# A nanobody against an Azospirillaceae RTX toxin-activating lysine-acyltransferase

The target was an RTX toxin-activating lysine-acyltransferase from Azospirillaceae, possibly just one domain of it. Enzymes of this family activate RTX toxins by attaching fatty acyl groups to lysines.

Target sequence: MPGRPQLTLAGALGEVVWLMMQSPGHRHLFLADLEWLVMPAMMLGQFRTFRSGDQIAGLALWAIVSEEVEKRLTAGVIRLAPAEWKSGDRLWLVELVAPFGGVDAMIEDLKTTVFHDKTFKIRLTGADGRSVVTDVAGAGTGD

The binder was a 113-residue nanobody (VHH), with the starting sequence: DVQLQASGGGSVQAGGSLRLSCVASQNVSDFDILGWYRQVPGSQRERVALIKDGKTYYAGSVEGRFTISRDNAKNSIYLQMNNLKPEDSAVYYCRADGFTVYWGQGTQVTVSS

Predicted starting complex, target first:
């Protein structure tokens, strides 16, 4: 495997946990929930943290799934087995944590870098509580 | 932590060339993505060039004129800018992505007509 920058996985996890504690949607998760929601993506390097100054301000987690797994995600199943996070070629932005705002800026950044040549899916929840799976094209896909 | 030092900016007449350099404080091979972005005051940073998975990608406005490259032995990322135009004037930032996103401090490029 190519080398990673010196920020350790444990150090990154510490920042991620702190960030999630600031998020109303995530702060009530059990420690054990990290095993299925966070750790598989982080072990695969399928995540990016974003900073405001020296402080973590955002987290993106993505999965690259099989058609079978994609059907379950589309149906609203949110829990993936660890092996399912990289099980095919269907790209999903599974989790965005931005308790201080900036979700749109994070998505735009990913569209220019990680996903620049790819289409990915994201589930967006509207003000009425309904969620919709949306296709998002990377900036370099030519559309 | 990781530091990126950008240099090589300056003033040049339209049609001229510049070569930007960015030196990283650790091996550039440790990053998944390397790139150059630029920003004009009042606008958001825009991607100019990217190295990802051994491939290079360019904004349409610079394709054919700019070349991104890296030199792992020198821990450096380069942007060769040819046939410069006034609309290329901006602050240019190098970027490297690992577990988090790292930015250089930027270097000014000014192209006069």
């Amino acid at each position: 495997m190519p080398g990673r920058p010196q920020l350790t996985l444990a150090g990154a996890l510490g920042e991620v946990v702190w960030l999630m504690m600031q998020s109303p949607g995530h702060r009530h998760l059990f420690l054990a929930d990290l095993e299925w929601l966070v750790m598989p993506a982080m072990m695969l390097g399928q995540f990016r943290t974003f900073r405001s100054g020296d402080q973590i301000a955002g987290l993106a987690l993505w999965a690259i799934v099989s058609e079978e797994v994609e059907k379950r995600l589309t149906a609203g199943v949110i829990r993936l087995a660890p092996a399912e996070w990289k099980s095919g070629d269907r790209l999903w932005l599974v989790e965005l944590v931005a308790p201080f705002g900036g979700v749109d800026a994070m998505i735009e950044d990913l569209k220019t870098t990680v996903f620049h040549d790819k289409t990915f899916k994201i589930r967006l929840t509207g003000a009425d509580g309904r969620s919709v799976v949306t296709d998002v094209a990377g900036a370099g896909t030519g559309d | 932590d990781v530091q990126l030092q950008a240099s090589g900016g300056g003033s040049v007449q339209a049609g001229g060339s510049l070569r930007l350099s960015c030196v990283a404080s650790q091996n550039v091979s440790d990053f998944d993505i390397l790139g150059w972005y630029r920003q004009v005051p009042g606008s958001q940073r825009e991607r100019v060039a990217l190295i990802k998975d051994g491939k290079t990608y360019y904004a349409g406005s610079v394709e054919g004129r700019f070349t991104i490259s890296r030199d792992n032995a020198k821990n450096s990322i380069y942007l060769q800018m040819n046939n410069l135009k006034p609309e290329d004037s901006a602050v240019y930032y190098c970027r490297a992505d690992g577990f988090t996103v790292y930015w250089g401090q930027g270097t000014q490029v000014t192209v006069s007509s």

The site spanned a target strand from Phe47 to Arg51, a helix carrying Asp109 and Thr112, and the following loop from Thr113 to His116. Numbering runs sequentially along each chain and follows no antibody scheme.

All structures were modeled, and every binding outcome is a prediction from those models, not a measurement. Each candidate was built from, and compared with, the best design up to that point, called the baseline.

## CDR1

The first candidate changed the binder's Asp32 to Glu. The aspartate had formed a salt bridge with the target's Arg4. With Glu32 in place, predicted binding rose, and the mutation entered the baseline. The glutamate paired with the target's Arg48 instead, while the binder's Lys52 lost its salt bridge to target Asp117. The extra methylene probably let the same charge reach an arginine on the strand, which may be a steadier partner than one near the chain's start.

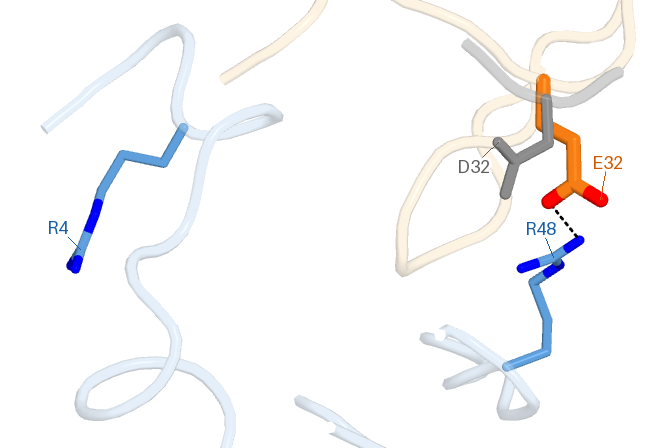
Asp32 to Glu beside target Arg4 and Arg48, with the old side chain in gray, the new one in orange and target residues in blue. Here and below, any dashes link polar atoms that lie close in one sampled model; the text counts only contacts that most of the models share.

Next came Ile33 to Trp, at a binder position that rested against Thr113 and Val114 of the target loop. Upon this mutation, the complex was predicted to form far less readily. No reliable pose emerged, so there were no new contacts to read. The much larger indole may not have fitted the way this baseline sat on the target.

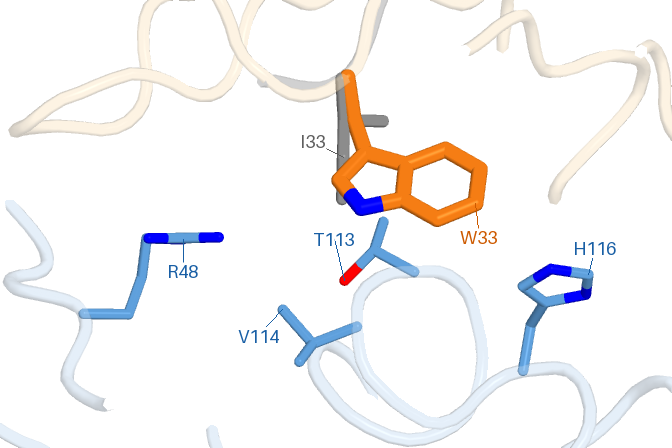
Ile33 to Trp, overlaid on the baseline pose, with target Arg48, Thr113, Val114 and His116.

## CDR2 and the base of CDR3

One candidate combined Tyr57 to Arg, Tyr58 to Asn, Arg95 to Tyr and Asp97 to Gln. The binder's Tyr57 had lain against target His116, and Tyr58 had only grazed target Asp143. Arg95 had paired with the target's Asp109 and leaned on Thr113, while Asp97 had paired with target Arg48. If these mutations were made, binding would probably be severely compromised. The model could not place the binder with confidence. Removing the charges behind those salt bridges was a plausible cause, though no single mutation could be blamed.

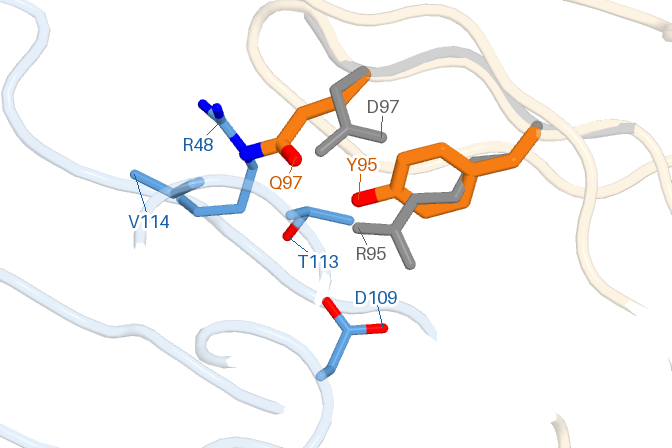
Arg95 to Tyr and Asp97 to Gln, overlaid on the baseline pose, with target Arg48, Asp109, Thr113 and Val114.

Tyr58 to Leu was then tried alone, replacing the ring that brushed the target's Asp143. With Leu58, the binder likely ranked alongside the baseline, and the tyrosine was kept. The leucine made no lasting contact, and a like-charge approach between binder Asp1 and target Asp54 disappeared. Position 58 seemed too peripheral for this swap to matter.

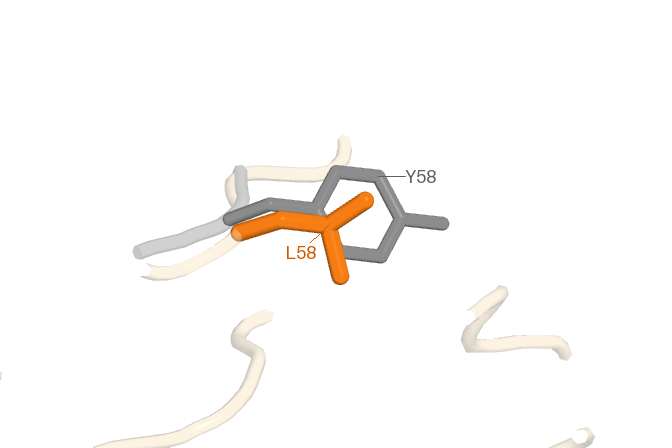
Tyr58 to Leu, with no target residue near enough to be drawn.

## CDR1 and the CDR3 strand

Another candidate carried Phe31 to Leu, Ile33 to Trp, Gly98 to Leu and Phe99 to Tyr. In the baseline, Phe31 had no persistent partner, Ile33 lay on target Thr113 and Val114, and the Gly98 backbone hydrogen-bonded to target Arg48. Phe99 sat against the target's Leu7 and Phe47 and bonded through its backbone to Thr49. With these mutations in place, predicted binding rose sharply, and all four were carried forward.

The pose shifted. Trp33 covered the target's His116 as well as Thr113 and Val114. Tyr99 lay on target Gly45 and Phe47 and kept the backbone pairing with Thr49, while neither new leucine held a steady contact. Elsewhere, binder Arg95 came close to the like-charged target Arg48, and the binder lost contacts from Tyr37 to Thr112, Arg47 to His116 and Leu50 to Thr113. Since Trp33 alone had fared badly, its companions may have allowed a pose with room for the indole, but the gain could only be assigned to the set.

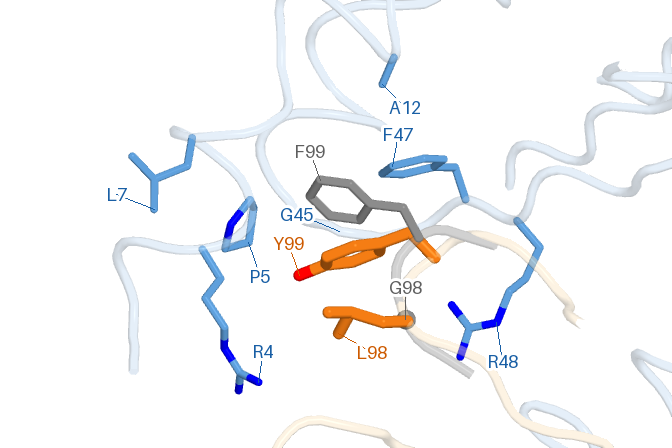
Phe99 to Tyr and Gly98 to Leu, with target residues including Gly45, Phe47 and Arg48.

Thr100 to Gln altered a binder residue that hydrogen-bonded to the target's Thr49 and rested on Arg51. Upon this change, the modeled complex formed much less readily. It had no dependable pose. Threonine is short, β-branched and well suited to strands, and the longer, more flexible glutamine probably could not hold its polar group in the same place.

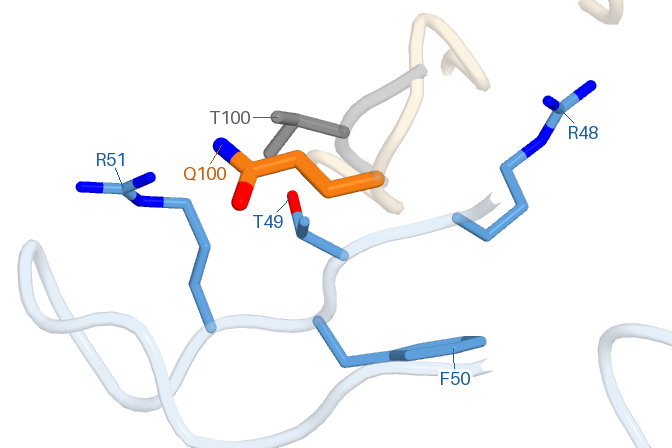
Thr100 to Gln, overlaid on the baseline pose, with target Arg48, Thr49, Phe50 and Arg51.

## Facing the target helix

Leu50 to Glu put a charge on a CDR2 residue that had only lightly touched the target's Thr112 and Thr113. If this mutation were made, binding would probably be badly weakened. No trustworthy placement was found. A carboxylate near the end of a helix, where backbone carbonyls are exposed, may have been repelled or left without a partner.

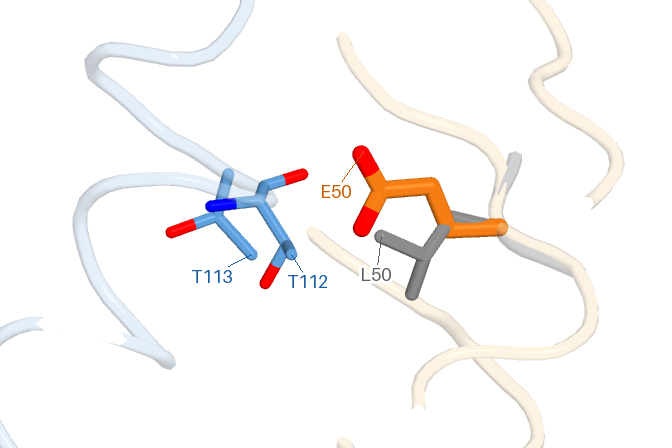
Leu50 to Glu, overlaid on the baseline pose, with target Thr112 and Thr113.

Arg95 to Asn replaced the binder residue that formed a salt bridge with target Asp109 while lying near target Arg48. With Asn95, the binder likely ranked far below the baseline. Its pose was uncertain. The short, neutral amide could not reproduce the salt bridge, which apparently outweighed any relief from repulsion by Arg48.

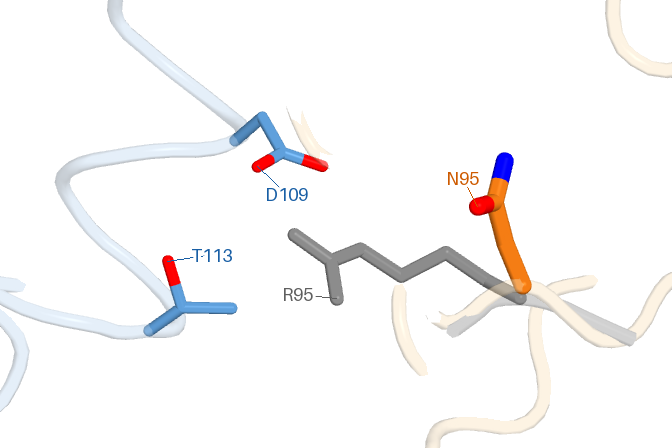
Arg95 to Asn, overlaid on the baseline pose, with target Asp109 and Thr113.

Leu50 to Asn returned to the binder position that skimmed target Thr112 and Thr113. With Asn50 in place, computed binding rose, and this became the baseline. The asparagine hydrogen-bonded to the backbone of the target's Thr112. A neutral amide can donate a hydrogen bond, which neither leucine nor a charged glutamate side chain can do, and that would account for the results with all three.

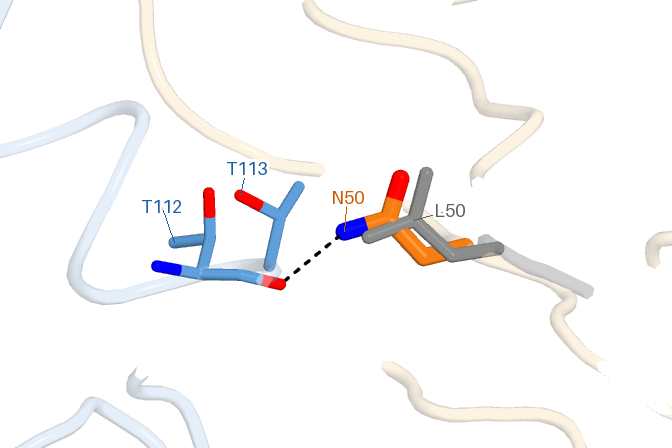
Leu50 to Asn, with target Thr112 and Thr113.

Arg95 to Lys kept the positive charge of a binder residue that both pressed against and paired with target Asp109, still close to Arg48. Upon this mutation, the complex was predicted to form far less readily. Lysine retained the salt bridge but not the packing. The binder's Asp97 now sat near the like-charged Asp109, and its Asp1 lost a salt bridge to target Arg51, although Leu98 gained a backbone hydrogen bond to target Arg48. Charge alone seemed insufficient; arginine's broad, flat guanidinium may both cover Asp109 and screen it from Asp97.

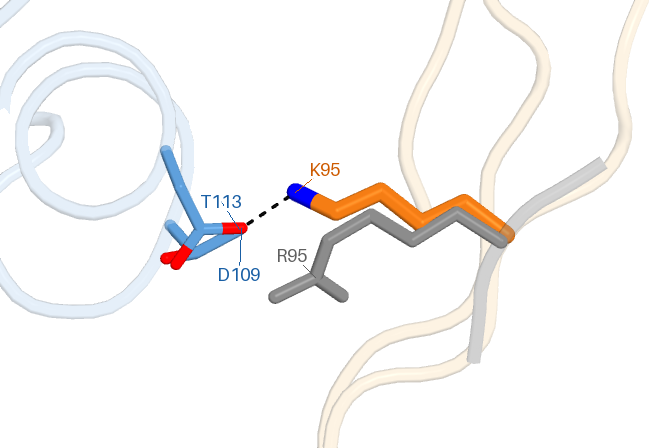
Arg95 to Lys, with target Asp109 and Thr113.

## Along the target strand

Glu32 to Pro replaced the CDR1 side chain paired with the target's Arg48. If proline were introduced here, binding would probably be heavily compromised. The model settled on no clear pose. Proline removed the acid that both Asp and Glu had supplied, and its ring may also have distorted the loop next to Trp33.

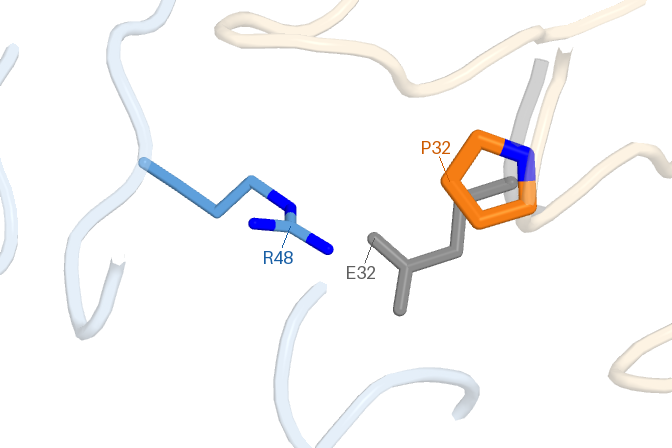
Glu32 to Pro, overlaid on the baseline pose, with target Arg48.

Tyr102 to Ala trimmed the binder ring that lay against target Arg51. With Ala102, the binder likely ranked far below the baseline. It could not be positioned reliably. An aromatic face suits arginine's flat, charged end, and a methyl group presumably left that part of the strand uncovered.

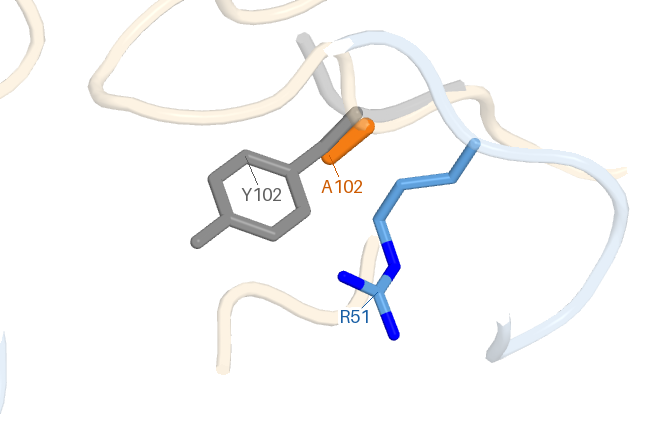
Tyr102 to Ala, overlaid on the baseline pose, with target Arg51.

Val101 to Ile enlarged a binder residue that touched target Phe50 and paired backbone to backbone with Thr49. With Ile101 in place, predicted binding fell, and the valine stayed. Isoleucine kept those contacts and also reached target Arg48, while the binder's Asp30 and Leu98 came to rest on target Pro5. These added contacts did not explain the decline, though slight crowding was possible.

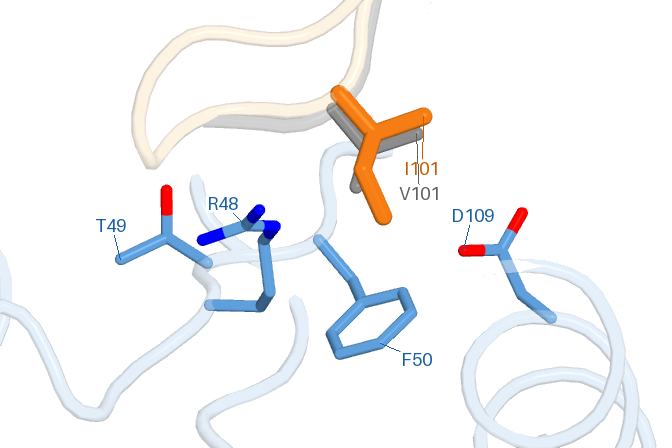
Val101 to Ile, with target Arg48, Thr49, Phe50 and Asp109.

## The target loop and its neighbors

Trp33 to Leu shrank the binder side chain spanning the target's Thr113, Val114 and His116. Upon this swap, the modeled complex formed much less readily. No convincing pose remained. Leucine was probably too small to cover the loop, suggesting that the shifted pose relied on the same indole that the earlier one had not tolerated.

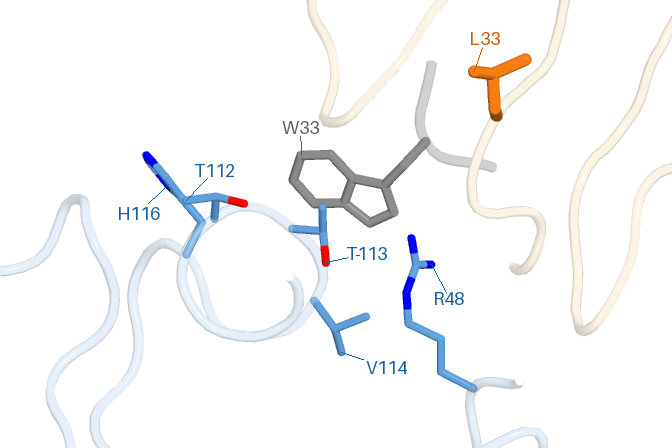
Trp33 to Leu, with target Arg48, Thr112, Thr113, Val114 and His116.

Arg95 to Asn was tried again, now with Asn50 present, at the binder residue packed against and paired with target Asp109. If it were made in this setting, binding would probably be greatly impaired. The placement was again unreliable, and the hydrogen bond available from Asn50 apparently could not make up for the arginine.

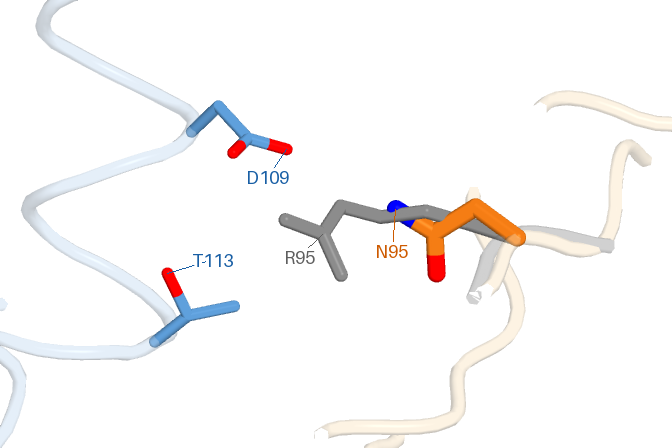
Arg95 to Asn, overlaid on the baseline pose, with target Asp109 and Thr113.

Arg95 to Ile offered the target's Asp109 a hydrophobic neighbor in place of its salt-bridge partner. With Ile95, the binder likely ranked far below the baseline. The model gave no credible pose. Isoleucine could supply bulk but no charge, whereas lysine had supplied charge without the packing, so the position appeared to need both.

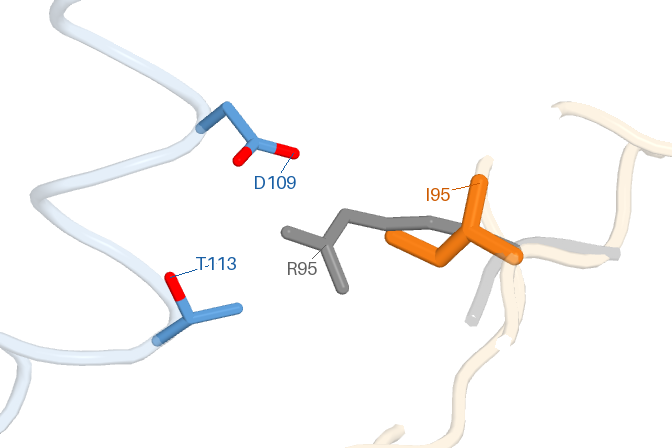
Arg95 to Ile, overlaid on the baseline pose, with target Asp109 and Thr113.

A further candidate combined Leu31 to Phe, Trp33 to Pro, Asn50 to Leu and Tyr99 to His. Leu31 had no steady partner, Trp33 covered the target loop, and Asn50 bonded to the backbone of target Thr112. Tyr99 lay on target Gly45 and Phe47 and paired with Thr49. With these mutations in place, predicted binding fell steeply. No firm pose resulted. The single mutations at positions 33 and 50 suggested that losing the indole and the amide contributed, but the effects could not be separated.

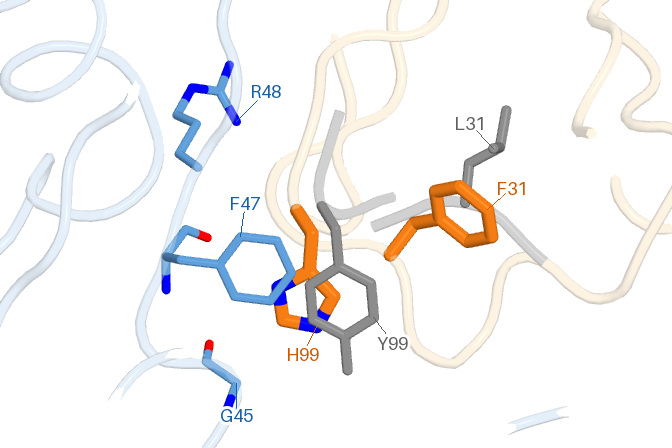
Tyr99 to His and Leu31 to Phe, with target Gly45, Phe47 and Arg48.

## The assembled interface

The best design overall carried Phe31 to Leu, Asp32 to Glu, Ile33 to Trp, Leu50 to Asn, Gly98 to Leu and Phe99 to Tyr. It was predicted to bind far better than the start, with a confidently modeled interface. Its framework also took part, with Asp1 pairing with target Arg51, Gln44 meeting target Asp104, and Tyr37 and Arg47 contacting target Thr112.

Final sequence: DVQLQASGGGSVQAGGSLRLSCVASQNVSDLEWLGWYRQVPGSQRERVANIKDGKTYYAGSVEGRFTISRDNAKNSIYLQMNNLKPEDSAVYYCRADLYTVYWGQGTQVTVSS

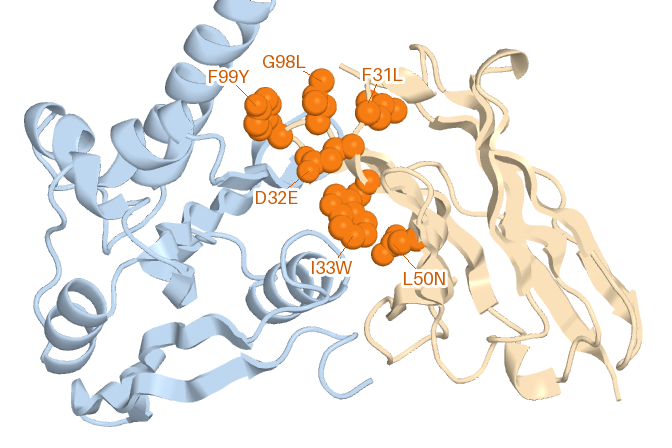
The whole final complex, with the target in pale blue, the binder in pale orange and side chains that differ from the start as orange spheres.

## What the target wants from a binder

The predictions favored a CDR3 running along the target strand, with the backbones of binder residues 99 and 101 paired to Thr49. On the binder, that stretch did best with an aromatic at 99 over target Phe47, threonine at 100, a compact valine at 101 against target Phe50, and tyrosine at 102 against target Arg51. The target's Arg48 was met by the binder's Glu32 and Asp97, and its Asp109 called specifically for arginine at 95.

At the helix end and loop, the models preferred a neutral hydrogen-bond donor at binder position 50 for the target's Thr112 backbone. They also favored tryptophan at 33 across target Thr113, Val114 and His116, but only in the company of the mutations at 31, 98 and 99. Binder position 58 tolerated leucine with little change.

The predictions argued against any tested replacement for Arg95, even lysine, and against an acid at 50, proline at 32, longer side chains at 100 or 101, and smaller ones at 102 or, in the final pose, at 33.